# Mutating a minibinder against a LexA repressor DNA-binding domain-containing protein

The target was a LexA repressor DNA-binding domain-containing protein from Bacteroidota, possibly a single domain of it.

Target sequence: MRLASGNRRFRQSHVSLYSAILMYHDRASCQNPFRVSRRELMKHSAIRSYATYHKCMGELIANGLIEYEPSYHPNLASRVTLLNNNGEL

Starting binder: DVDDIMAEIIKKVIEEADKENGKKDDDDFVTVYRKAFAKKMKKVLKELAKLAKEKGDEKLLKEVKRLEKFYKKILKDLKKLIKLNKKD

Modelled complex:
């Protein structure tokens, strides 16, 4: 992963998407990985554009906040992992 | 539904933080949001806990305790975004 430079700023769409991911993680009893669909995340983040969703999700992944595993099975939601490595707190 | 209440609070605080951030160009949006979210959640949870005690609603009191843990987790995790915004 490359270090971000001054053009990477988390703003309202990132906060809403990350908060939605955290909410579904709490619903999964804080288990990693957990399953959540794109539809659920877009609904609870109020992101109406898939392009915006994909961009924000990609930026969360690139900065090491989450991992994303697509599902190959029909009707199974993708798996998301919340990352907390190297004792950042 | 507690999750619907939380989603509505998050949406409303994002709107409030966007207004405040637009007044000053140097303010970090996530920092402004985090401060506003903490203030709003403290007020809402205090009011819900008071209502739950007045009505003897143990189910609501249990849900307030869950929300207290969750919003503190959100505040901690938002620090990660703030740190990333500062690492230019």
């Amino acid at each position: 992963m490359r270090l971000a430079s001054g053009n990477r700023r988390f703003r309202q769409s990132h906060v809403s998407l990350y908060s939605a991911i955290l909410m579904y993680h709490d619903r999964a009893s804080c288990q990693n990985p957990f399953r959540v669909s794109r539809r659920e995340l877009m609904k609870h983040s109020a992101i109406r554009s898939y392009a915006t969703y994909h961009k924000c999700m990609g930026e969360l992944i690139a900065n090491g906040l989450i991992e994303y595993e697509p599902s190959y099975h029909p009707n199974l939601a993708s798996r998301v992992t919340l990352l907390n490595n190297n004792g950042e707190l | 539904d507690v999750d619907d209440i939380m989603a509505e609070i998050i949406k409303k605080v994002i709107e409030e933080a966007d207004k405040e951030n637009g007044k000053k160009d140097d303010d970090d949006f996530v920092t402004v949001y985090r401060k506003a979210f903490a203030k709003k959640m403290k007020k809402v949870l205090k009011e819900l806990a008071k209502l739950a005690k007045e009505k003897g609603d143990e189910k609501l009191l249990k849900e307030v305790k869950r929300l207290e843990k969750f919003y503190k987790k959100i505040l901690k995790d938002l620090k990660k975004l703030i740190k990333l915004n500062k690492k230019d």

All structures and binding effects described here were computed by a model rather than measured.

Trial 1. Three mutations were made in the starting binder: K to R at position 12, I to L at 14 and L to K at 84. The result was a predicted loss. Position 12 stayed off the interface, and L14 kept the contacts with target V15 and S16. K84 gained a hydrogen bond to the backbone of target N63, but placing a charge against the target's aromatic F10 may have cost more. The starting design remained the baseline.

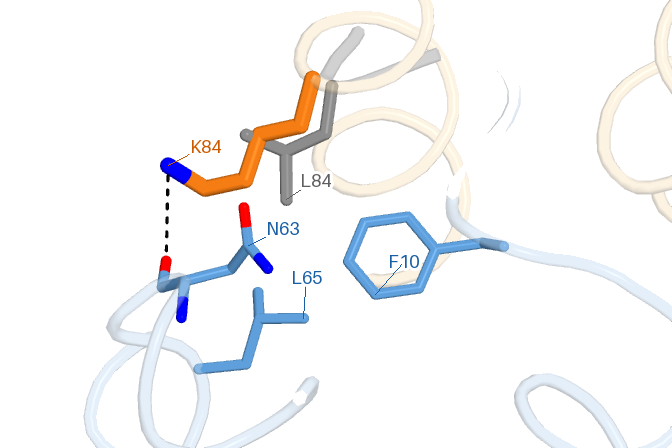
L to K at position 84, with the old side chain gray, the new one orange and target F10, N63 and L65 blue. These views use one predicted model apiece and draw its polar contacts as dashes; some don't hold up in repeat predictions, and the text doesn't count them.

Trial 2. The mutations were V to H at position 30 and D to E at 88. By the model, this variant was far less likely to bind, and it could not be placed reliably. V30 had rested on target F10 and V15, while D88 had formed a salt bridge with target R9. Since E retains that charge, the likelier culprit was the larger, polar H on a hydrophobic patch.

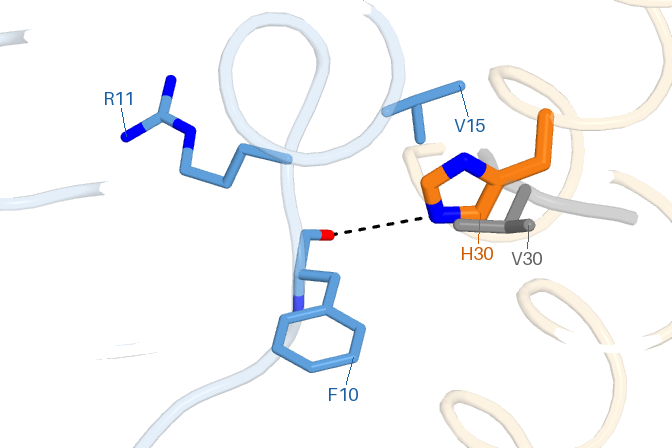
V to H at position 30, with target F10, R11 and V15.

Trial 3. L to I at position 81 was paired with D to S at 88, and the modelled interface deteriorated. I81 still met target F10 and Y18 and added L65, but binder K80 and L84 lost their respective contacts with target L65 and N63. S88 gave up the salt bridge to target R9. Either the altered packing or the missing charge could have been responsible.

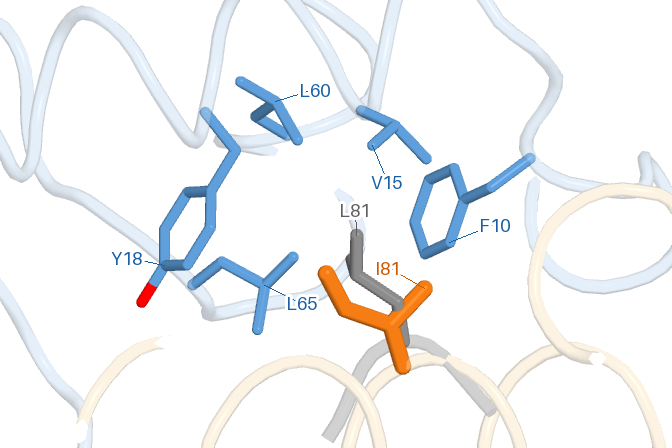
L to I at position 81, with target F10, Y18 and L65.

Trial 4. Y to K at position 33 and R to M at 66 together gave a large predicted loss, with no dependable binding arrangement. Y33 had lain against target V15, and R66 had paired with target D26. An aromatic contact and a salt bridge were removed at once, so their contributions could not be separated.

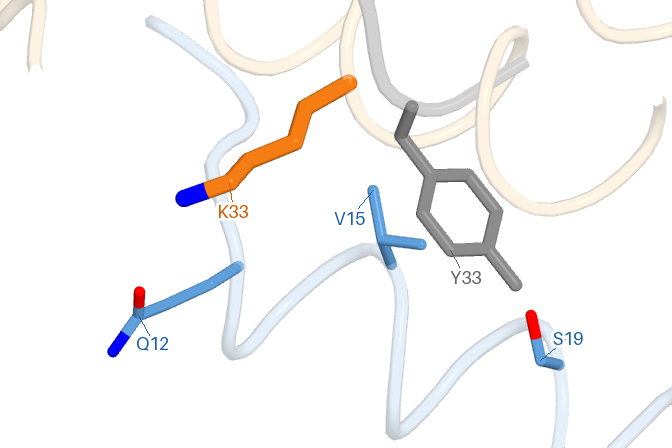
Y to K at position 33, overlaid on the earlier pose, with target Q12, V15 and S19.

Trial 5. This variant carried I to R at position 14, K to R at 76 and L to H at 78. It was expected to be a stronger binder and became the baseline. I14 had touched target V15 and S16, whereas the longer R14 reached target Q12 and A46 and hydrogen bonded to S13 and the backbone of S45. L78 had only grazed target V15, but H78 packed against it and hydrogen bonded to target S19. R76 made no lasting contact, so the gain probably came from supplying partners for the target's hydroxyl and backbone groups.

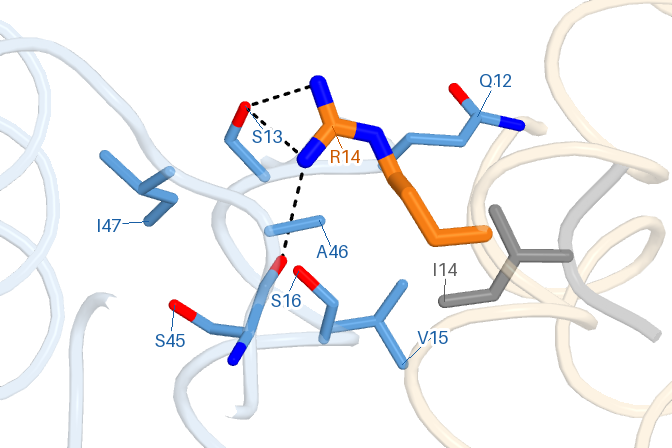
I to R at position 14, with target Q12, S13, S16, S45 and A46.

Trial 6. With I to L at position 10 and L to M at 84, the modelled interface improved, and both mutations were carried forward. L10 contacted target S19 and M23, as I10 had, while M84 stayed on target F10 and N63. The contacts did not clearly explain the gain, although these hydrophobic side chains may simply have fitted more comfortably.

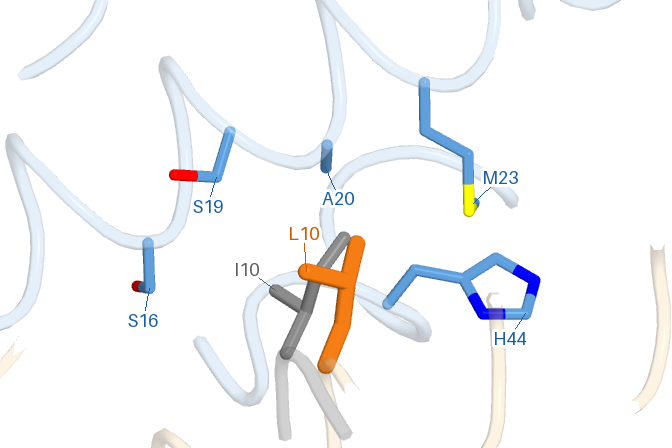
I to L at position 10, with target S19, M23 and H44.

Trial 7. Four mutations came together: D to E at position 3, R to H at 14, R to Y at 66 and R to N at 76. The variant was expected to be a much weaker binder. The shorter H14 lost the hydrogen bonds to target S13, S16 and S45, and Y66 replaced the salt bridge to target D26 with a hydrogen bond and packing. These changes apparently outweighed a salt bridge from E3 to target R27. Position 76 remained out of contact.

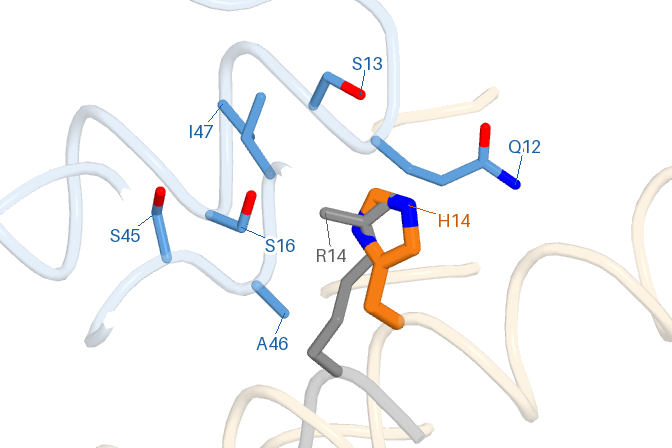
R to H at position 14, with target Q12, S13, S16 and S45.

Trial 8. The mutations were D to E at position 27, Y to A at 33 and N to M at 85. The modelled interface deteriorated sharply, and the binder adopted a different pose. A33 was too small to cover target V15, S16 and S19 as Y33 had. M85 lacked the amide that had hydrogen bonded to the backbone of target R9 and F10, and lay instead on target R11, Q12 and V15. Either loss could have unseated the binder, whose position 27 had hardly been involved.

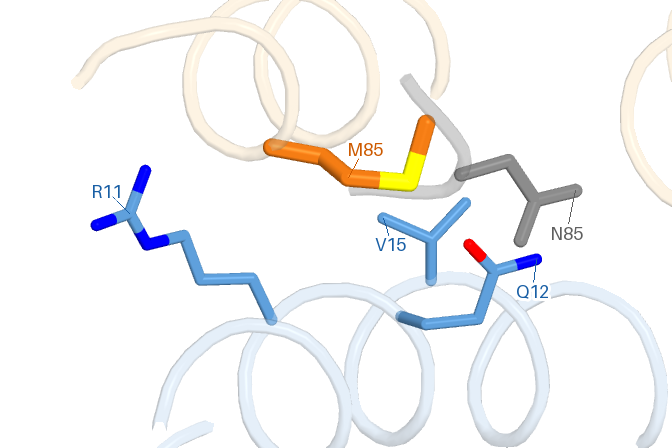
N to M at position 85, with the old binder overlaid on the new pose beside target R11, Q12 and V15.

Trial 9. This trial combined E to R at position 47, I to A at 74, D to L at 77 and D to Q at 88. It produced a predicted gain, and all four entered the baseline. Positions 47 and 88 had no stable target contact before or after. L77 occupied the same site as D77, against target Y18 and L22, plausibly avoiding the cost of stripping water from a charge. A74 largely withdrew from target S19 and L22, perhaps letting the helices settle, as binder M6 now reached target D26 and binder A7 reached target M23.

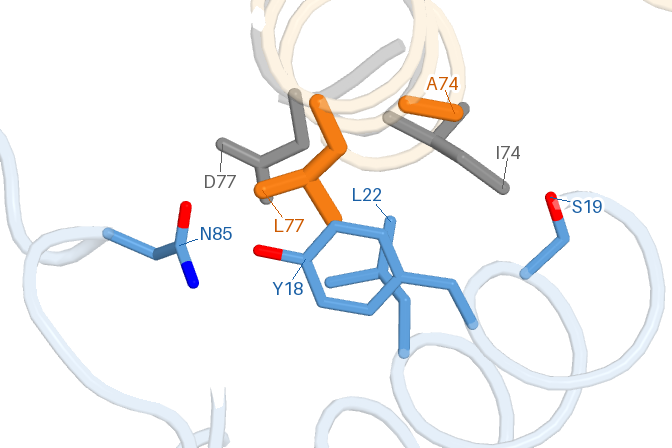
D to L at position 77 and I to A at 74, with target Y18, S19 and L22.

Trial 10. L to S at position 10, F to N at 29 and H to Y at 78 made the design far less likely to bind, by the model. S10 left target S19 and M23 for a hydrogen bond to the backbone of target H44. N29 stayed on target R11 and Q12, and Y78 preserved the hydrogen bond to target S19. Lost hydrophobic packing at position 10 was therefore a reasonable suspect, though it was not tested alone.

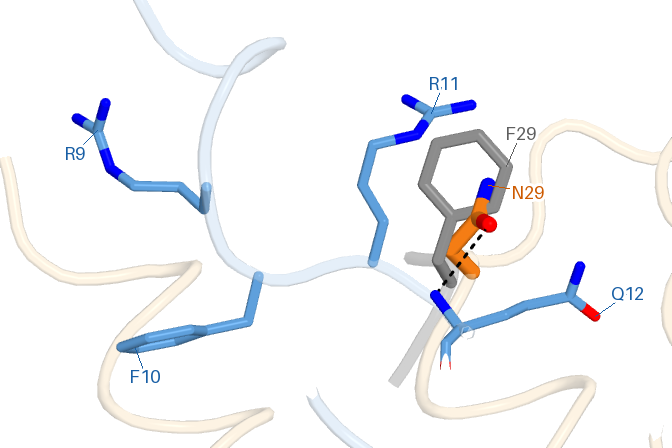
F to N at position 29, with target R9, F10, R11 and Q12.

Trial 11. Next came L to R at position 10, F to V at 29 and L to I at 77. The predicted loss was large. Like S10, R10 abandoned target S19 and M23 for the backbone of H44, again suggesting that a hydrogen bond was poor compensation for that packing. V29 and I77 kept their partners, but both branch close to the backbone, which tends to suit helices less well.

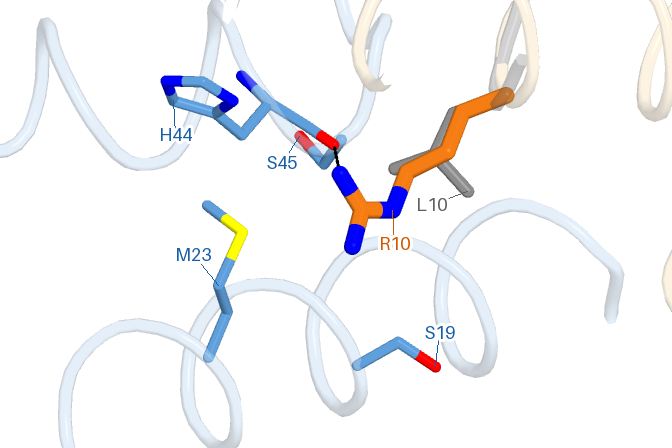
L to R at position 10, with the old binder overlaid on the new pose beside target S19, M23 and H44.

Trial 12. A variant with D to A at position 3, V to A at 30 and K to F at 73 was expected to be a weaker binder. A3 kept its backbone hydrogen bond to target R27 but no longer packed against it. A30 lost target F10 and scarcely reached V15, while F73 lay on target L82 and N84 instead of L22. The new aromatic contacts apparently did not repay what was given up.

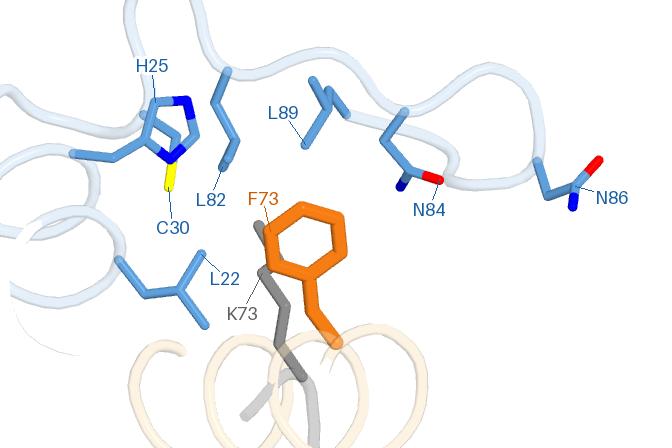
K to F at position 73, with target L22, L82 and N84.

Trial 13. The mutations were F to L at position 29, F to H at 70, K to R at 73 and H to K at 78. The modelled interface deteriorated greatly, and the pose shifted. L29 lost touch with target R11 and Q12, and K78 lacked the hydrogen bond to target S19. R73 stayed on target L22, and H70 on L22 and M23, although a polar ring probably suited that hydrophobic pair less well than F had.

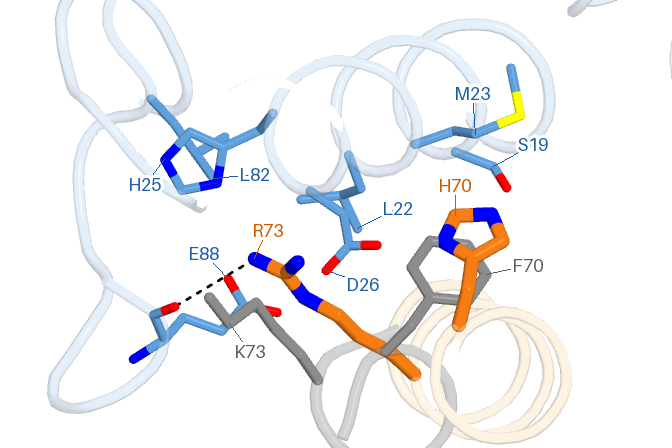
F to H at position 70 and K to R at 73, with target L22, M23, H25 and D26.

Trial 14. A to P at position 7 and V to A at 30 left predicted binding about the same, and the baseline was kept. P7 retained contact with target M23 and added H44, while A30 again drew back from target F10 and V15. Proline usually strains a helix, so its tolerance here was notable. Both mutations may have been mild, or their effects may have cancelled.

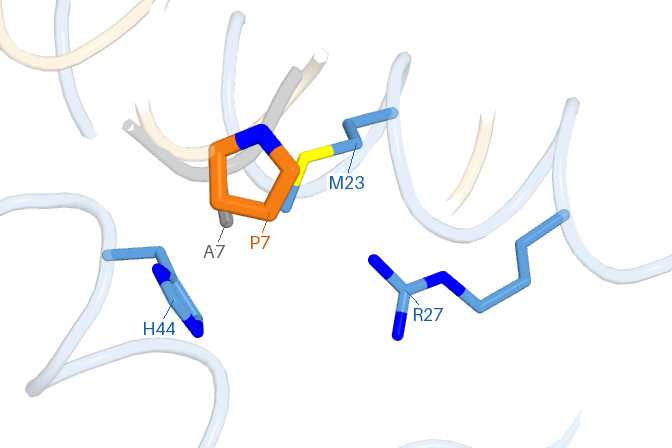
A to P at position 7, with target M23, R27 and H44.

Trial 15. L to K at position 10 was combined with V to A at 30. The model judged binding far less likely and found no convincing placement. Because A30 had been tolerated in trial 14, suspicion fell mainly on K10, which put a charge where L10 had packed against target S19 and M23.

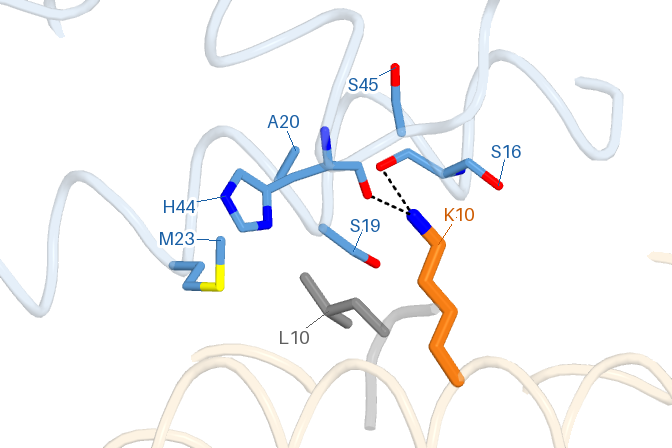
L to K at position 10, with target S19, A20 and M23.

Trial 16. This variant had M to I at position 6, R to K at 66, L to N at 77 and Q to N at 88. A large predicted loss followed, leaving the pose uncertain. In the baseline, M6 had touched target M23 and D26, R66 had paired with that same D26, and Q88 had been free. Polar N77 may have been a poor replacement for L on target Y18 and L22, but earlier designs had docked with D there, so the other mutations may also have mattered.

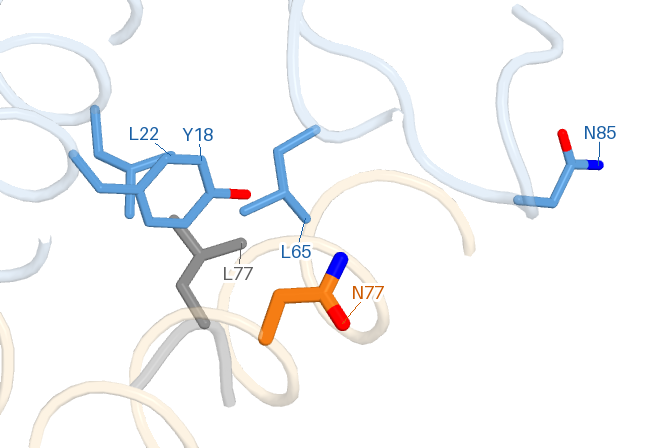
L to N at position 77, with target Y18, L22 and L65.

Trial 17. The mutations were A to P at position 7, K to A at 19 and L to Q at 77. This design was expected to be a much weaker binder, and its position on the target was unresolved. P7 had been tolerated before and K19 had made no lasting contact, which pointed to Q77 at target Y18 and L22. Hydrophobic packing there may have become more important once binder position 74 had been trimmed to A.

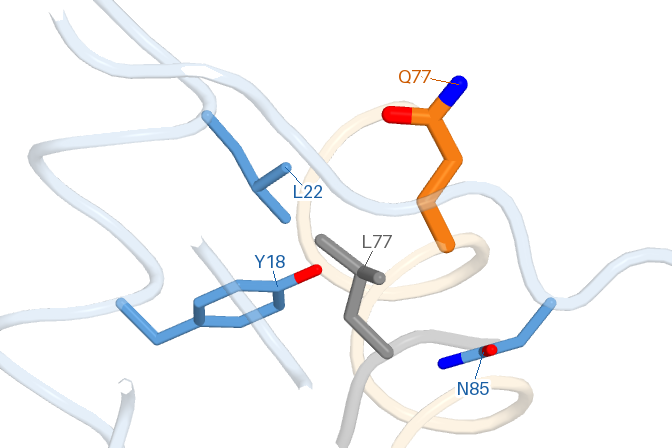
L to Q at position 77, with target Y18, L22 and N85.

The best design was the baseline established in trial 9, which was expected to be a much stronger binder than the start. It carried the mutations of trials 5, 6 and 9.

Final binder: DVDDIMAEILKKVREEADKENGKKDDDDFVTVYRKAFAKKMKKVLKRLAKLAKEKGDEKLLKEVKRLEKFYKKALRLHKKLIKMNKKQ

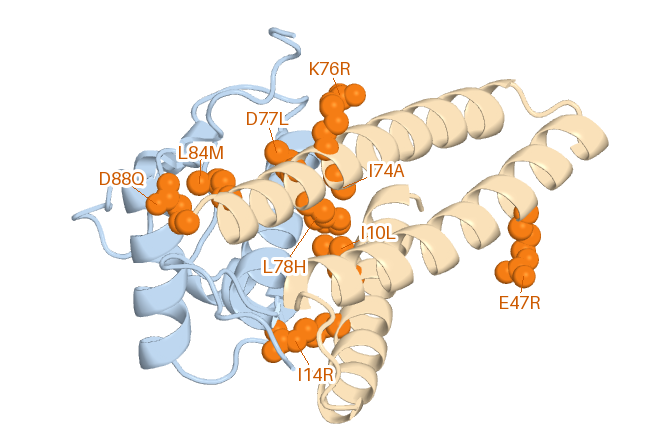
The final complex, with the target pale blue, the binder pale orange and side chains that differ from the start as orange spheres.

Overall, the predictions favored hydrophobic side chains along the target's nonpolar surface: binder L10 on target S19 and M23, binder F70 on target L22 and M23, binder L77 on target Y18 and L22, and binder L81 and M84 around target F10. The best design also kept aromatic F29 against target R11 and Q12, and Y33 over target V15, S16 and S19. Polar residues were favored where they had specific partners: binder R14 for target S13, S16 and the S45 backbone, binder H78 for target S19, binder R66 for target D26, and binder N85 for the backbone of target F10.

The predictions argued against polar or charged residues at binder positions 10 and 77, H at 30 and K at 84, and against shrinking the aromatics or replacing R14 or R66. Because mutations always came in groups, these preferences remained inferences, with the most consistent support for L at positions 10 and 77.